# Side-chain swaps in a nanobody directed at ComN

The nanobody considered here covers a largely helical surface of the competence protein ComN from Bacillaceae. On this surface, acidic side chains lie beside small hydrophobic residues and aromatic rings, with the target's N-terminal segment at one edge. All structures and effects on binding described here are computed from a model, not measured.

Target sequence: MKNNQHPYDRFYESLVPALVSKVEELEVLGYGKADADRLWAYLTKKKWKKPEVDVKLFQLVSDVLTVKPGEYMSFETIEAYRSPNWFAEVNEDELNELLRPNKNGK

Starting nanobody sequence: QWQLVESGGGLVQAGGSLRLSCTASGFDLRYYKVGWYRQTAGNEREWVAFISVSGSTDYADSVKGRFTISRDNAKNTVYLQMNSLKPEDTAVYYCAARRPFDYDNTHWGQGTPVTVSS

Residues are numbered sequentially along each chain, without an antibody numbering scheme. Each design is built from, and compared with, the incumbent, meaning the best design up to that point.

## p.Ser54Gly + p.Thr57Ile

Both swaps fall in the binder's CDR2. Ser54 rests against target Val23 and Ala36 and hydrogen-bonds to the latter's backbone, while Thr57 only grazes target Lys33. The pair is predicted to be neutral, and the starting nanobody remains the incumbent.

Gly54 brushes target Val20 and Ala36, and Ile57 has no stable partner. The pose shifts, and binder Lys33 gains a salt bridge to target Asp37, which may offset the lost hydrogen bond.

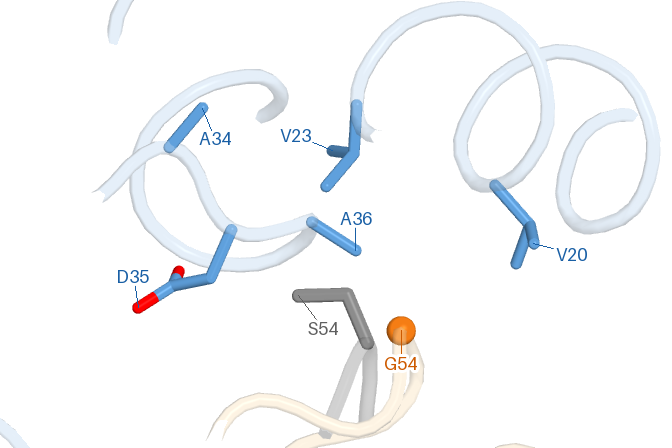
The p.Ser54Gly swap beside target Val20, Val23 and Ala36, with the old side chain in gray, the new residue in orange and target residues in blue. The close-ups each come from a single predicted structure, whose polar contacts are dashed; the text follows the consensus of the predictions, so the two can differ.

## p.Asp58Asn + p.Asp104Lys

This design replaces two acidic binder residues: Asp58 in CDR2, marginally in contact with target Asn85, and Asp104 in CDR3, salt-bridged to target Lys2. It scores level with the incumbent and is not kept.

Asn58 makes no lasting contact, and Lys104 just reaches target Glu94, to which binder Thr106 now hydrogen-bonds. The original salt bridge appears replaceable.

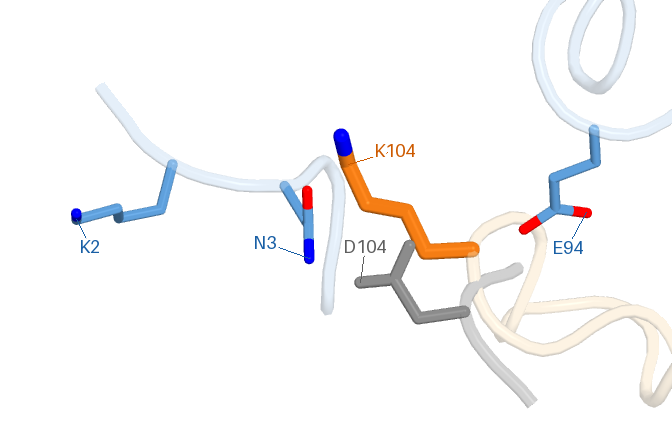
The p.Asp104Lys swap with target Lys2, Asn3 and Glu94.

## p.Tyr103Arg + p.Asp104Lys

The same charge reversal at Asp104, the partner of target Lys2, is combined with a swap of its CDR3 neighbour Tyr103, which lies against target Asn4. Predicted binding is essentially unchanged, so the incumbent stands.

Both new side chains skim target Glu94, and Arg103 also skims target Asn91. Binder Arg45 gains contacts with target Leu95 and Asn96, while some packing on target Trp86 and Phe87 is lost. These changes may roughly cancel.

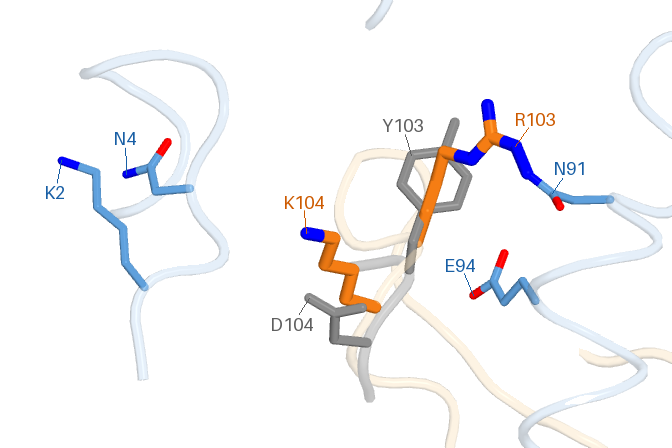
The p.Tyr103Arg + p.Asp104Lys swaps with target Lys2, Asn4, Asn91 and Glu94.

## p.Ser52Ile + p.Phe101Asp

In CDR2, Ser52 hydrogen-bonds to target Asp35; in CDR3, Phe101 packs against target Asp9, Tyr12 and Trp40. Swapping both is predicted to diminish binding greatly, and the design is set aside.

The variant cannot be placed reliably on the target. Isoleucine lacks the hydrogen-bonding hydroxyl, and aspartate would put a negative charge near target Asp9 in place of a ring. Either could account for the loss.

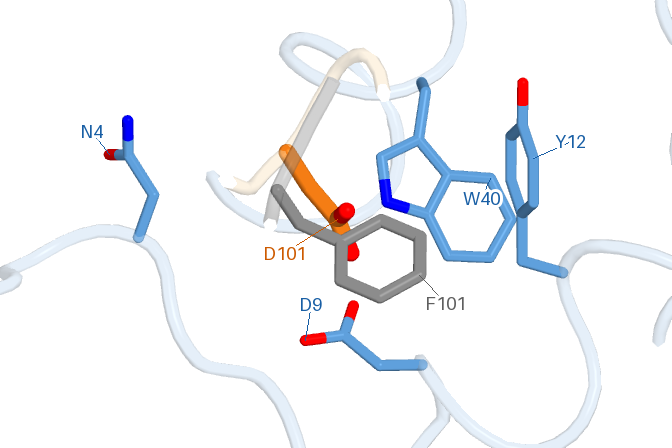
The p.Phe101Asp swap, laid onto the earlier design's pose, with target Asp9, Tyr12 and Trp40.

## p.Pro100Tyr

Pro100, in the binder's CDR3, sits against target Tyr12 and Asp37. Its replacement by tyrosine is predicted to boost binding, and this design becomes the incumbent.

Tyr100 packs against target Asn4, Asp37, Trp40 and Ala41, and its backbone hydrogen-bonds to that asparagine. The larger ring probably fills this site more fully, and removing proline also frees a backbone amide. These gains seem to outweigh the contacts lost between binder Tyr31 and Arg99 and target Tyr12, and between binder Phe101 and target Trp40.

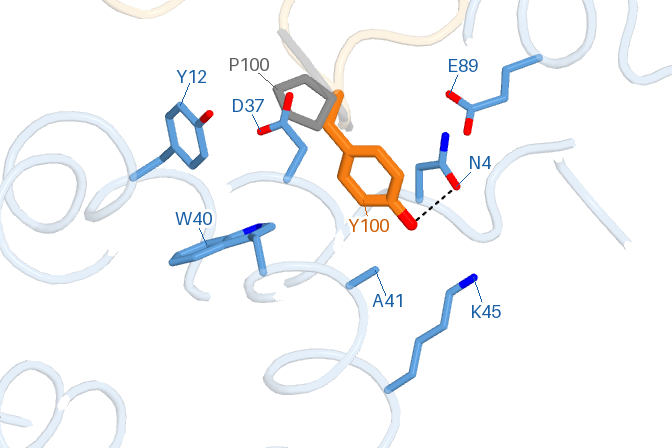
The p.Pro100Tyr swap among target Asn4, Tyr12, Asp37, Trp40 and Ala41.

## p.Tyr31Phe + p.Ser56Gly

Tyr31 in CDR1 leans on target Glu13 and Val16, and Ser56 in CDR2 hydrogen-bonds to the backbone of target Ala34. The double swap scores above the incumbent and is carried forward.

Phe31 keeps the same partners, suggesting that the ring suffices without its hydroxyl, while Gly56 has no consistent contact. The contacts do not explain the improvement, and neither swap can be credited alone.

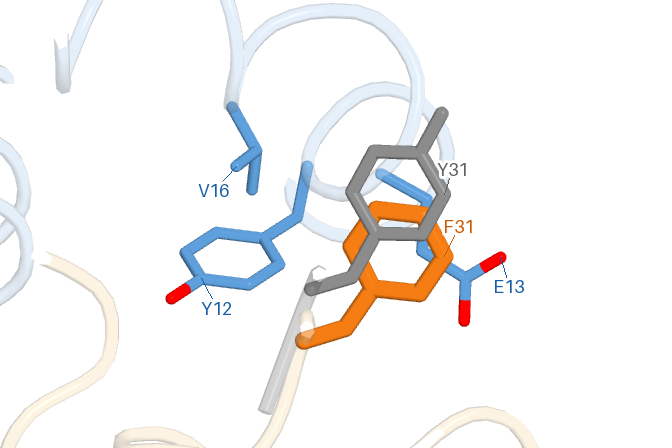
The p.Tyr31Phe swap beside target Tyr12, Glu13 and Val16.

## p.Phe50Asn + p.Asp104Arg

In the current incumbent, Phe50 of CDR2 meets target Phe87, and Asp104 of CDR3 lightly touches target Asn91 and Glu94. The design with both swapped is a better predicted binder and takes over as incumbent.

Asn50 stays against target Phe87 and adds a hydrogen bond to target Asn85, whereas Arg104 finds no steady partner. In the shifted pose, binder Lys33 forms salt bridges with target Asp35 and Asp37 and packs against Phe87, although CDR3 gives up packing on target Asp37 and Lys2. Better polar pairing is a plausible cause, but the effects of the two swaps cannot be separated.

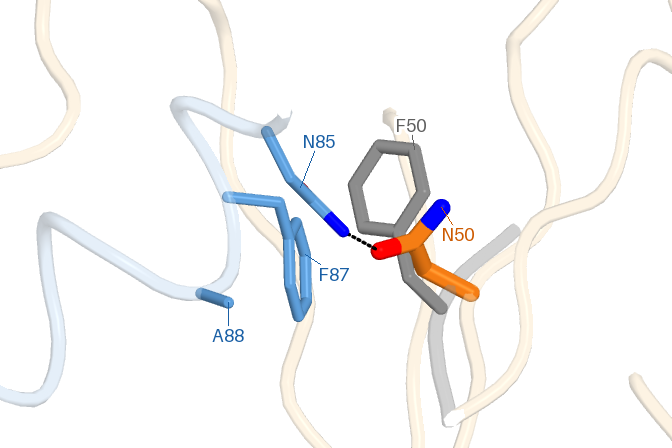
The p.Phe50Asn swap with target Asn85, Phe87 and Ala88.

## p.Arg99Gly

Arg99 in CDR3 lies along target Tyr12 and forms a salt bridge with target Glu13. Reducing it to glycine is predicted to be strongly deleterious, and arginine is retained.

No dependable pose emerges. Because the swap is made alone, the loss traces to this position. Glycine removes both the charge pairing and the packing, and it may also loosen the loop.

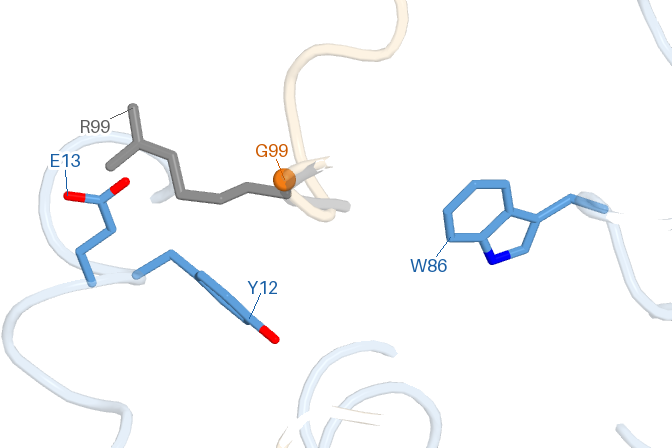
The p.Arg99Gly swap with target Tyr12, Glu13 and Trp86.

## p.Lys33Gly + p.Gly35Leu

Within CDR1, Lys33 pairs with target Asp35 and Asp37 and rests on target Trp86 and Phe87, while Gly35 scarcely reaches that phenylalanine. The design scores below the incumbent and is dropped.

Leu35 packs against target Phe87 and Ala88, but Gly33 cannot form the salt bridges, and binder framework residues Tyr37 and Trp47 lose their hold on Phe87. The leucine may therefore displace existing packing as much as add to it.

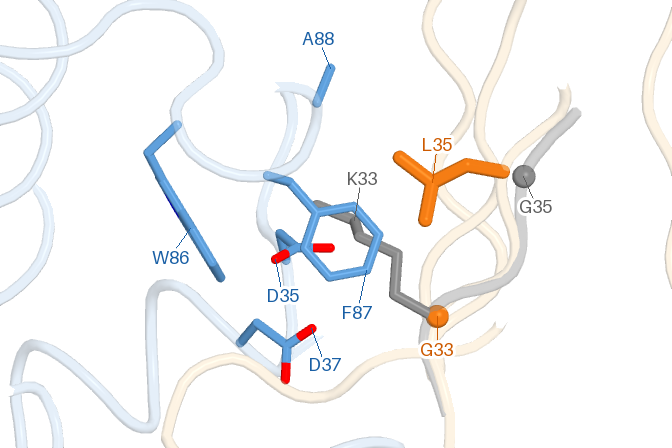
The p.Lys33Gly + p.Gly35Leu swaps with target Asp35, Asp37, Trp86, Phe87 and Ala88.

## p.Arg98Thr + p.Phe101Ile

Arg98 in CDR3 contacts target Trp86, Phe87 and Val90 and hydrogen-bonds to the Phe87 backbone. Binder Phe101 touches target Asp9 and Tyr12. Replacing both gives a much poorer predicted binder, which is not kept.

Ile101 retains its partners and adds target Trp40. Thr98 still meets the two aromatic residues but loses target Val90 and the hydrogen bond, and binder Lys33, Tyr37 and Trp47 also lose contacts. This suggests that threonine is too short, though losing the ring at position 101 may matter too.

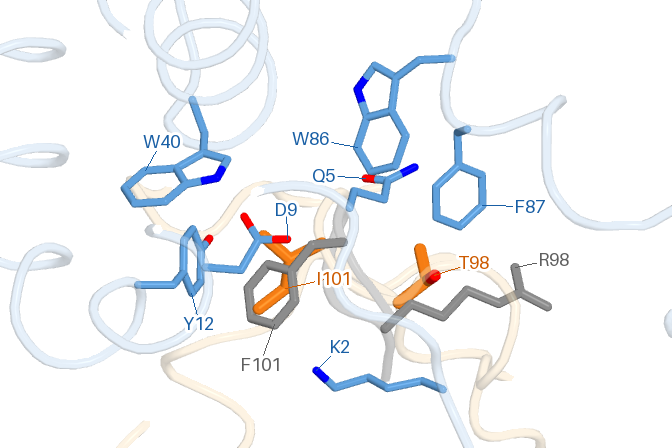
The p.Arg98Thr + p.Phe101Ile swaps with target Asp9, Tyr12, Trp40, Trp86 and Phe87.

## p.Ser54Lys + p.Tyr100Ser

Ser54 in CDR2 touches target Val23 and hydrogen-bonds to target Asp35 and the Ala36 backbone. Tyr100 in CDR3 packs among target Asn4, Trp40, Ala41 and Trp86, with hydrogen bonds to Asn4 and Lys45. Together the swaps are predicted to diminish binding sharply, leaving the incumbent in place.

The binding mode becomes uncertain. Serine would leave much of the tyrosine's site empty, and lysine may be too long for the space at position 54.

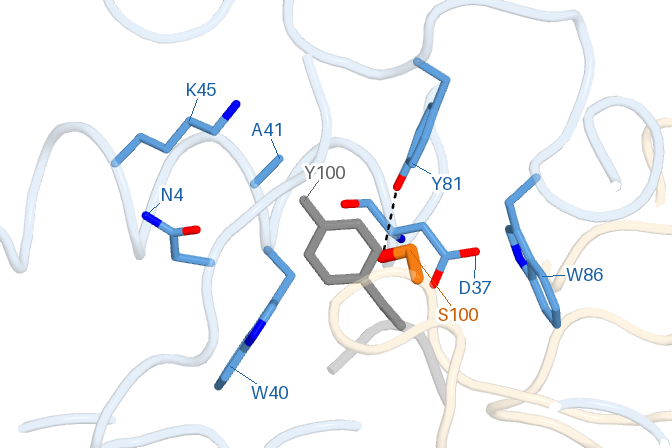
The p.Tyr100Ser swap among target Asn4, Trp40, Ala41, Lys45 and Trp86.

## p.Arg98Trp + p.Phe101His

Tryptophan replaces Arg98, the CDR3 link to target Trp86, Phe87 and Val90, and histidine replaces Phe101 beside target Asp9 and Tyr12. The design scores far below the incumbent and is discarded.

His101 keeps the same neighbours, but Trp98 makes no stable contact. The pose moves, and binder Lys33 parts from target Asp35, Trp86 and Phe87. A rigid, bulky ring seems a poor substitute for the flexible arginine, although histidine may share the responsibility.

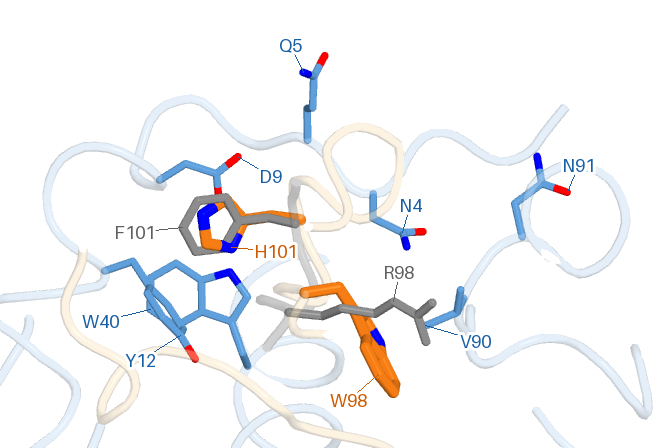
The p.Arg98Trp + p.Phe101His swaps with target Asp9, Tyr12, Trp40 and Val90.

## p.Tyr100Pro

This swap restores the starting proline in CDR3, removing the tyrosine that contacts target Asn4, Trp40, Ala41, Lys45 and Trp86. It is predicted to be highly deleterious, so tyrosine stays.

Pro100 packs against target Tyr12, Asp37 and Trp40 but lacks the tyrosine's hydrogen bonds. A backbone hydrogen bond from binder Phe31 to target Tyr12 apparently does not compensate. The predictions thus favor tyrosine over proline in two backgrounds, probably for both its reach and its polar contacts.

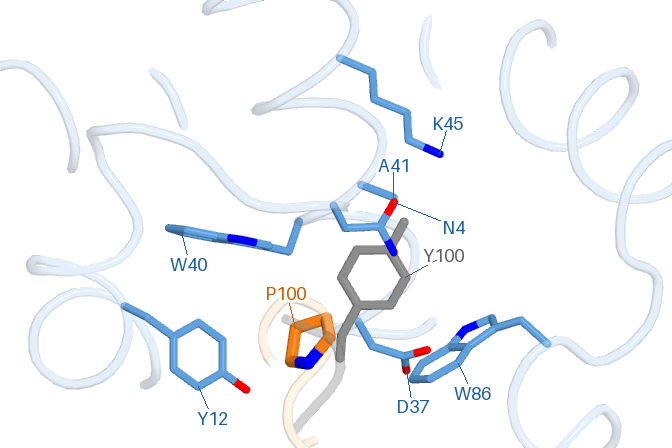
The p.Tyr100Pro swap with target Asn4, Tyr12, Asp37, Trp40 and Lys45.

## p.Lys33Tyr + p.Arg99His

Rings replace two basic binder residues: Lys33 in CDR1, salt-bridged to target Asp35 and Asp37, and Arg99 in CDR3, salt-bridged to target Glu13. The result is a far poorer predicted binder, and neither swap is adopted.

No trustworthy pose is obtained. Tyrosine is uncharged and histidine mostly so at neutral pH, so the likely cost is the loss of positive charge opposite both acidic sites.

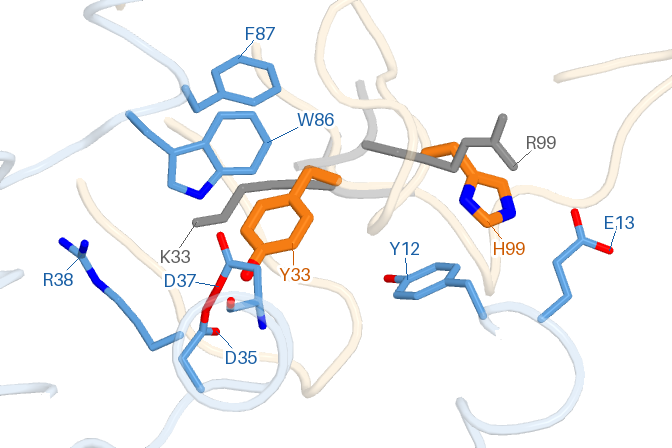
The p.Lys33Tyr + p.Arg99His swaps, laid onto the earlier design's pose, with target Tyr12, Glu13, Asp35 and Asp37.

## p.Ser52Arg + p.Ser54Thr

Both CDR2 serines hydrogen-bond to target Asp35, and Ser54 also contacts target Val23 and the Ala36 backbone. Enlarging them is predicted to diminish binding, and the incumbent is unchanged.

Arg52 lies against target Asp35 without forming a salt bridge, and Thr54 packs against target Val20 and Val23. The serines' hydrogen bonds disappear, as does that from binder Asn50 to target Asn85. Well-placed hydroxyls appear more useful here than an opposing charge.

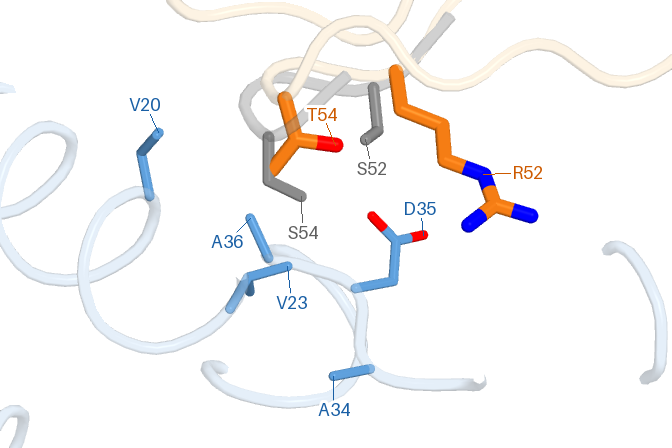
The p.Ser52Arg + p.Ser54Thr swaps with target Val20, Val23, Asp35 and Ala36.

## p.Asp58Tyr + p.Arg98Tyr

Asp58 in CDR2 forms a salt bridge with the target's Lys33, while Arg98 in CDR3 engages target Trp86, Phe87 and Val90. With tyrosine at both positions, the design scores below the incumbent and is not retained.

The pose shifts. Tyr58 contacts target Lys33, Asp35, Arg38 and Glu89, and Tyr98 moves to target Glu94 and Leu98. The binder's own Lys33 leaves target Asp35, Trp86 and Phe87 and pairs with Glu94. The new contacts seem not to repay the disruption around the target's aromatic pair.

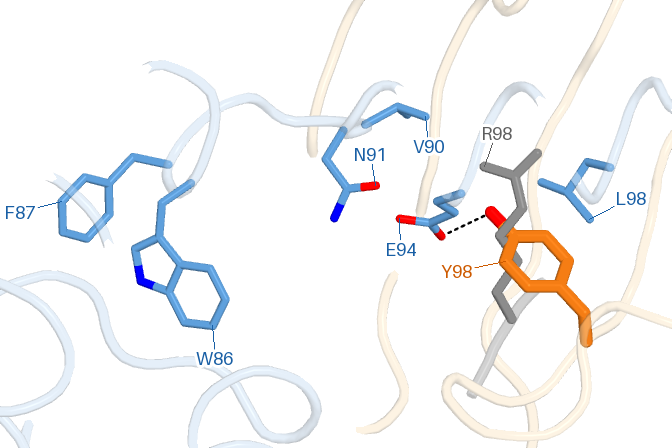
The p.Arg98Tyr swap with target Trp86, Phe87, Val90, Glu94 and Leu98.

## The resulting nanobody and the preferences of ComN

The best design overall carries p.Tyr31Phe + p.Phe50Asn + p.Ser56Gly + p.Pro100Tyr + p.Asp104Arg. It is a far better predicted binder than the starting nanobody, and its interface is modelled with confidence.

Final sequence: QWQLVESGGGLVQAGGSLRLSCTASGFDLRFYKVGWYRQTAGNEREWVANISVSGGTDYADSVKGRFTISRDNAKNTVYLQMNSLKPEDTAVYYCAARRYFDYRNTHWGQGTPVTVSS

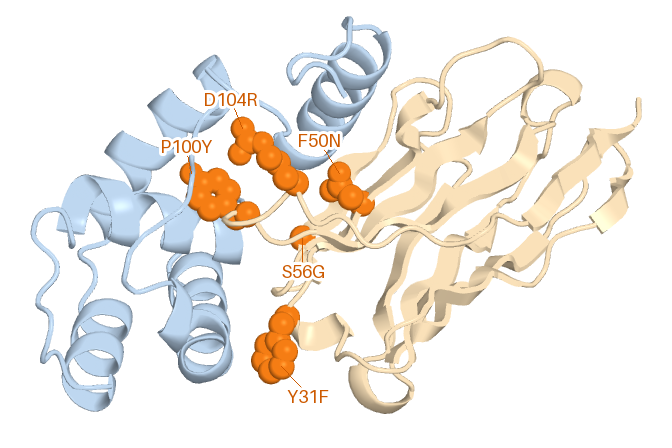
The whole final complex, with the target in pale blue, the binder in pale orange and the side chains that differ from the start as orange spheres.

The predictions most clearly favor two CDR3 residues, each tested alone. Position 100 suits a tyrosine, whose ring packs by target Trp40, Ala41 and Trp86 and whose hydroxyl can reach target Lys45. Position 99 suits an arginine, long enough to lie on target Tyr12 and pair with Glu13.

Paired swaps give less direct support for the rest. They favor long, basic side chains at binder position 33, facing target Asp35 and Asp37, and at position 98, both packing against target Trp86 and Phe87. They also favor small hydrogen-bonding residues at binder positions 50, 52 and 54, and phenyl rings at 31 and 101. Glycine is tolerated at 54 in one early design, and position 104 accepts either charge.

The changes to avoid, on these predictions, are removing the positive charge at binder positions 33, 98 or 99, shrinking Tyr100, and adding bulk at 52 or 54. New contacts elsewhere are unlikely to help if they cost the binder its hold on the target's acidic residues and on Trp86 and Phe87.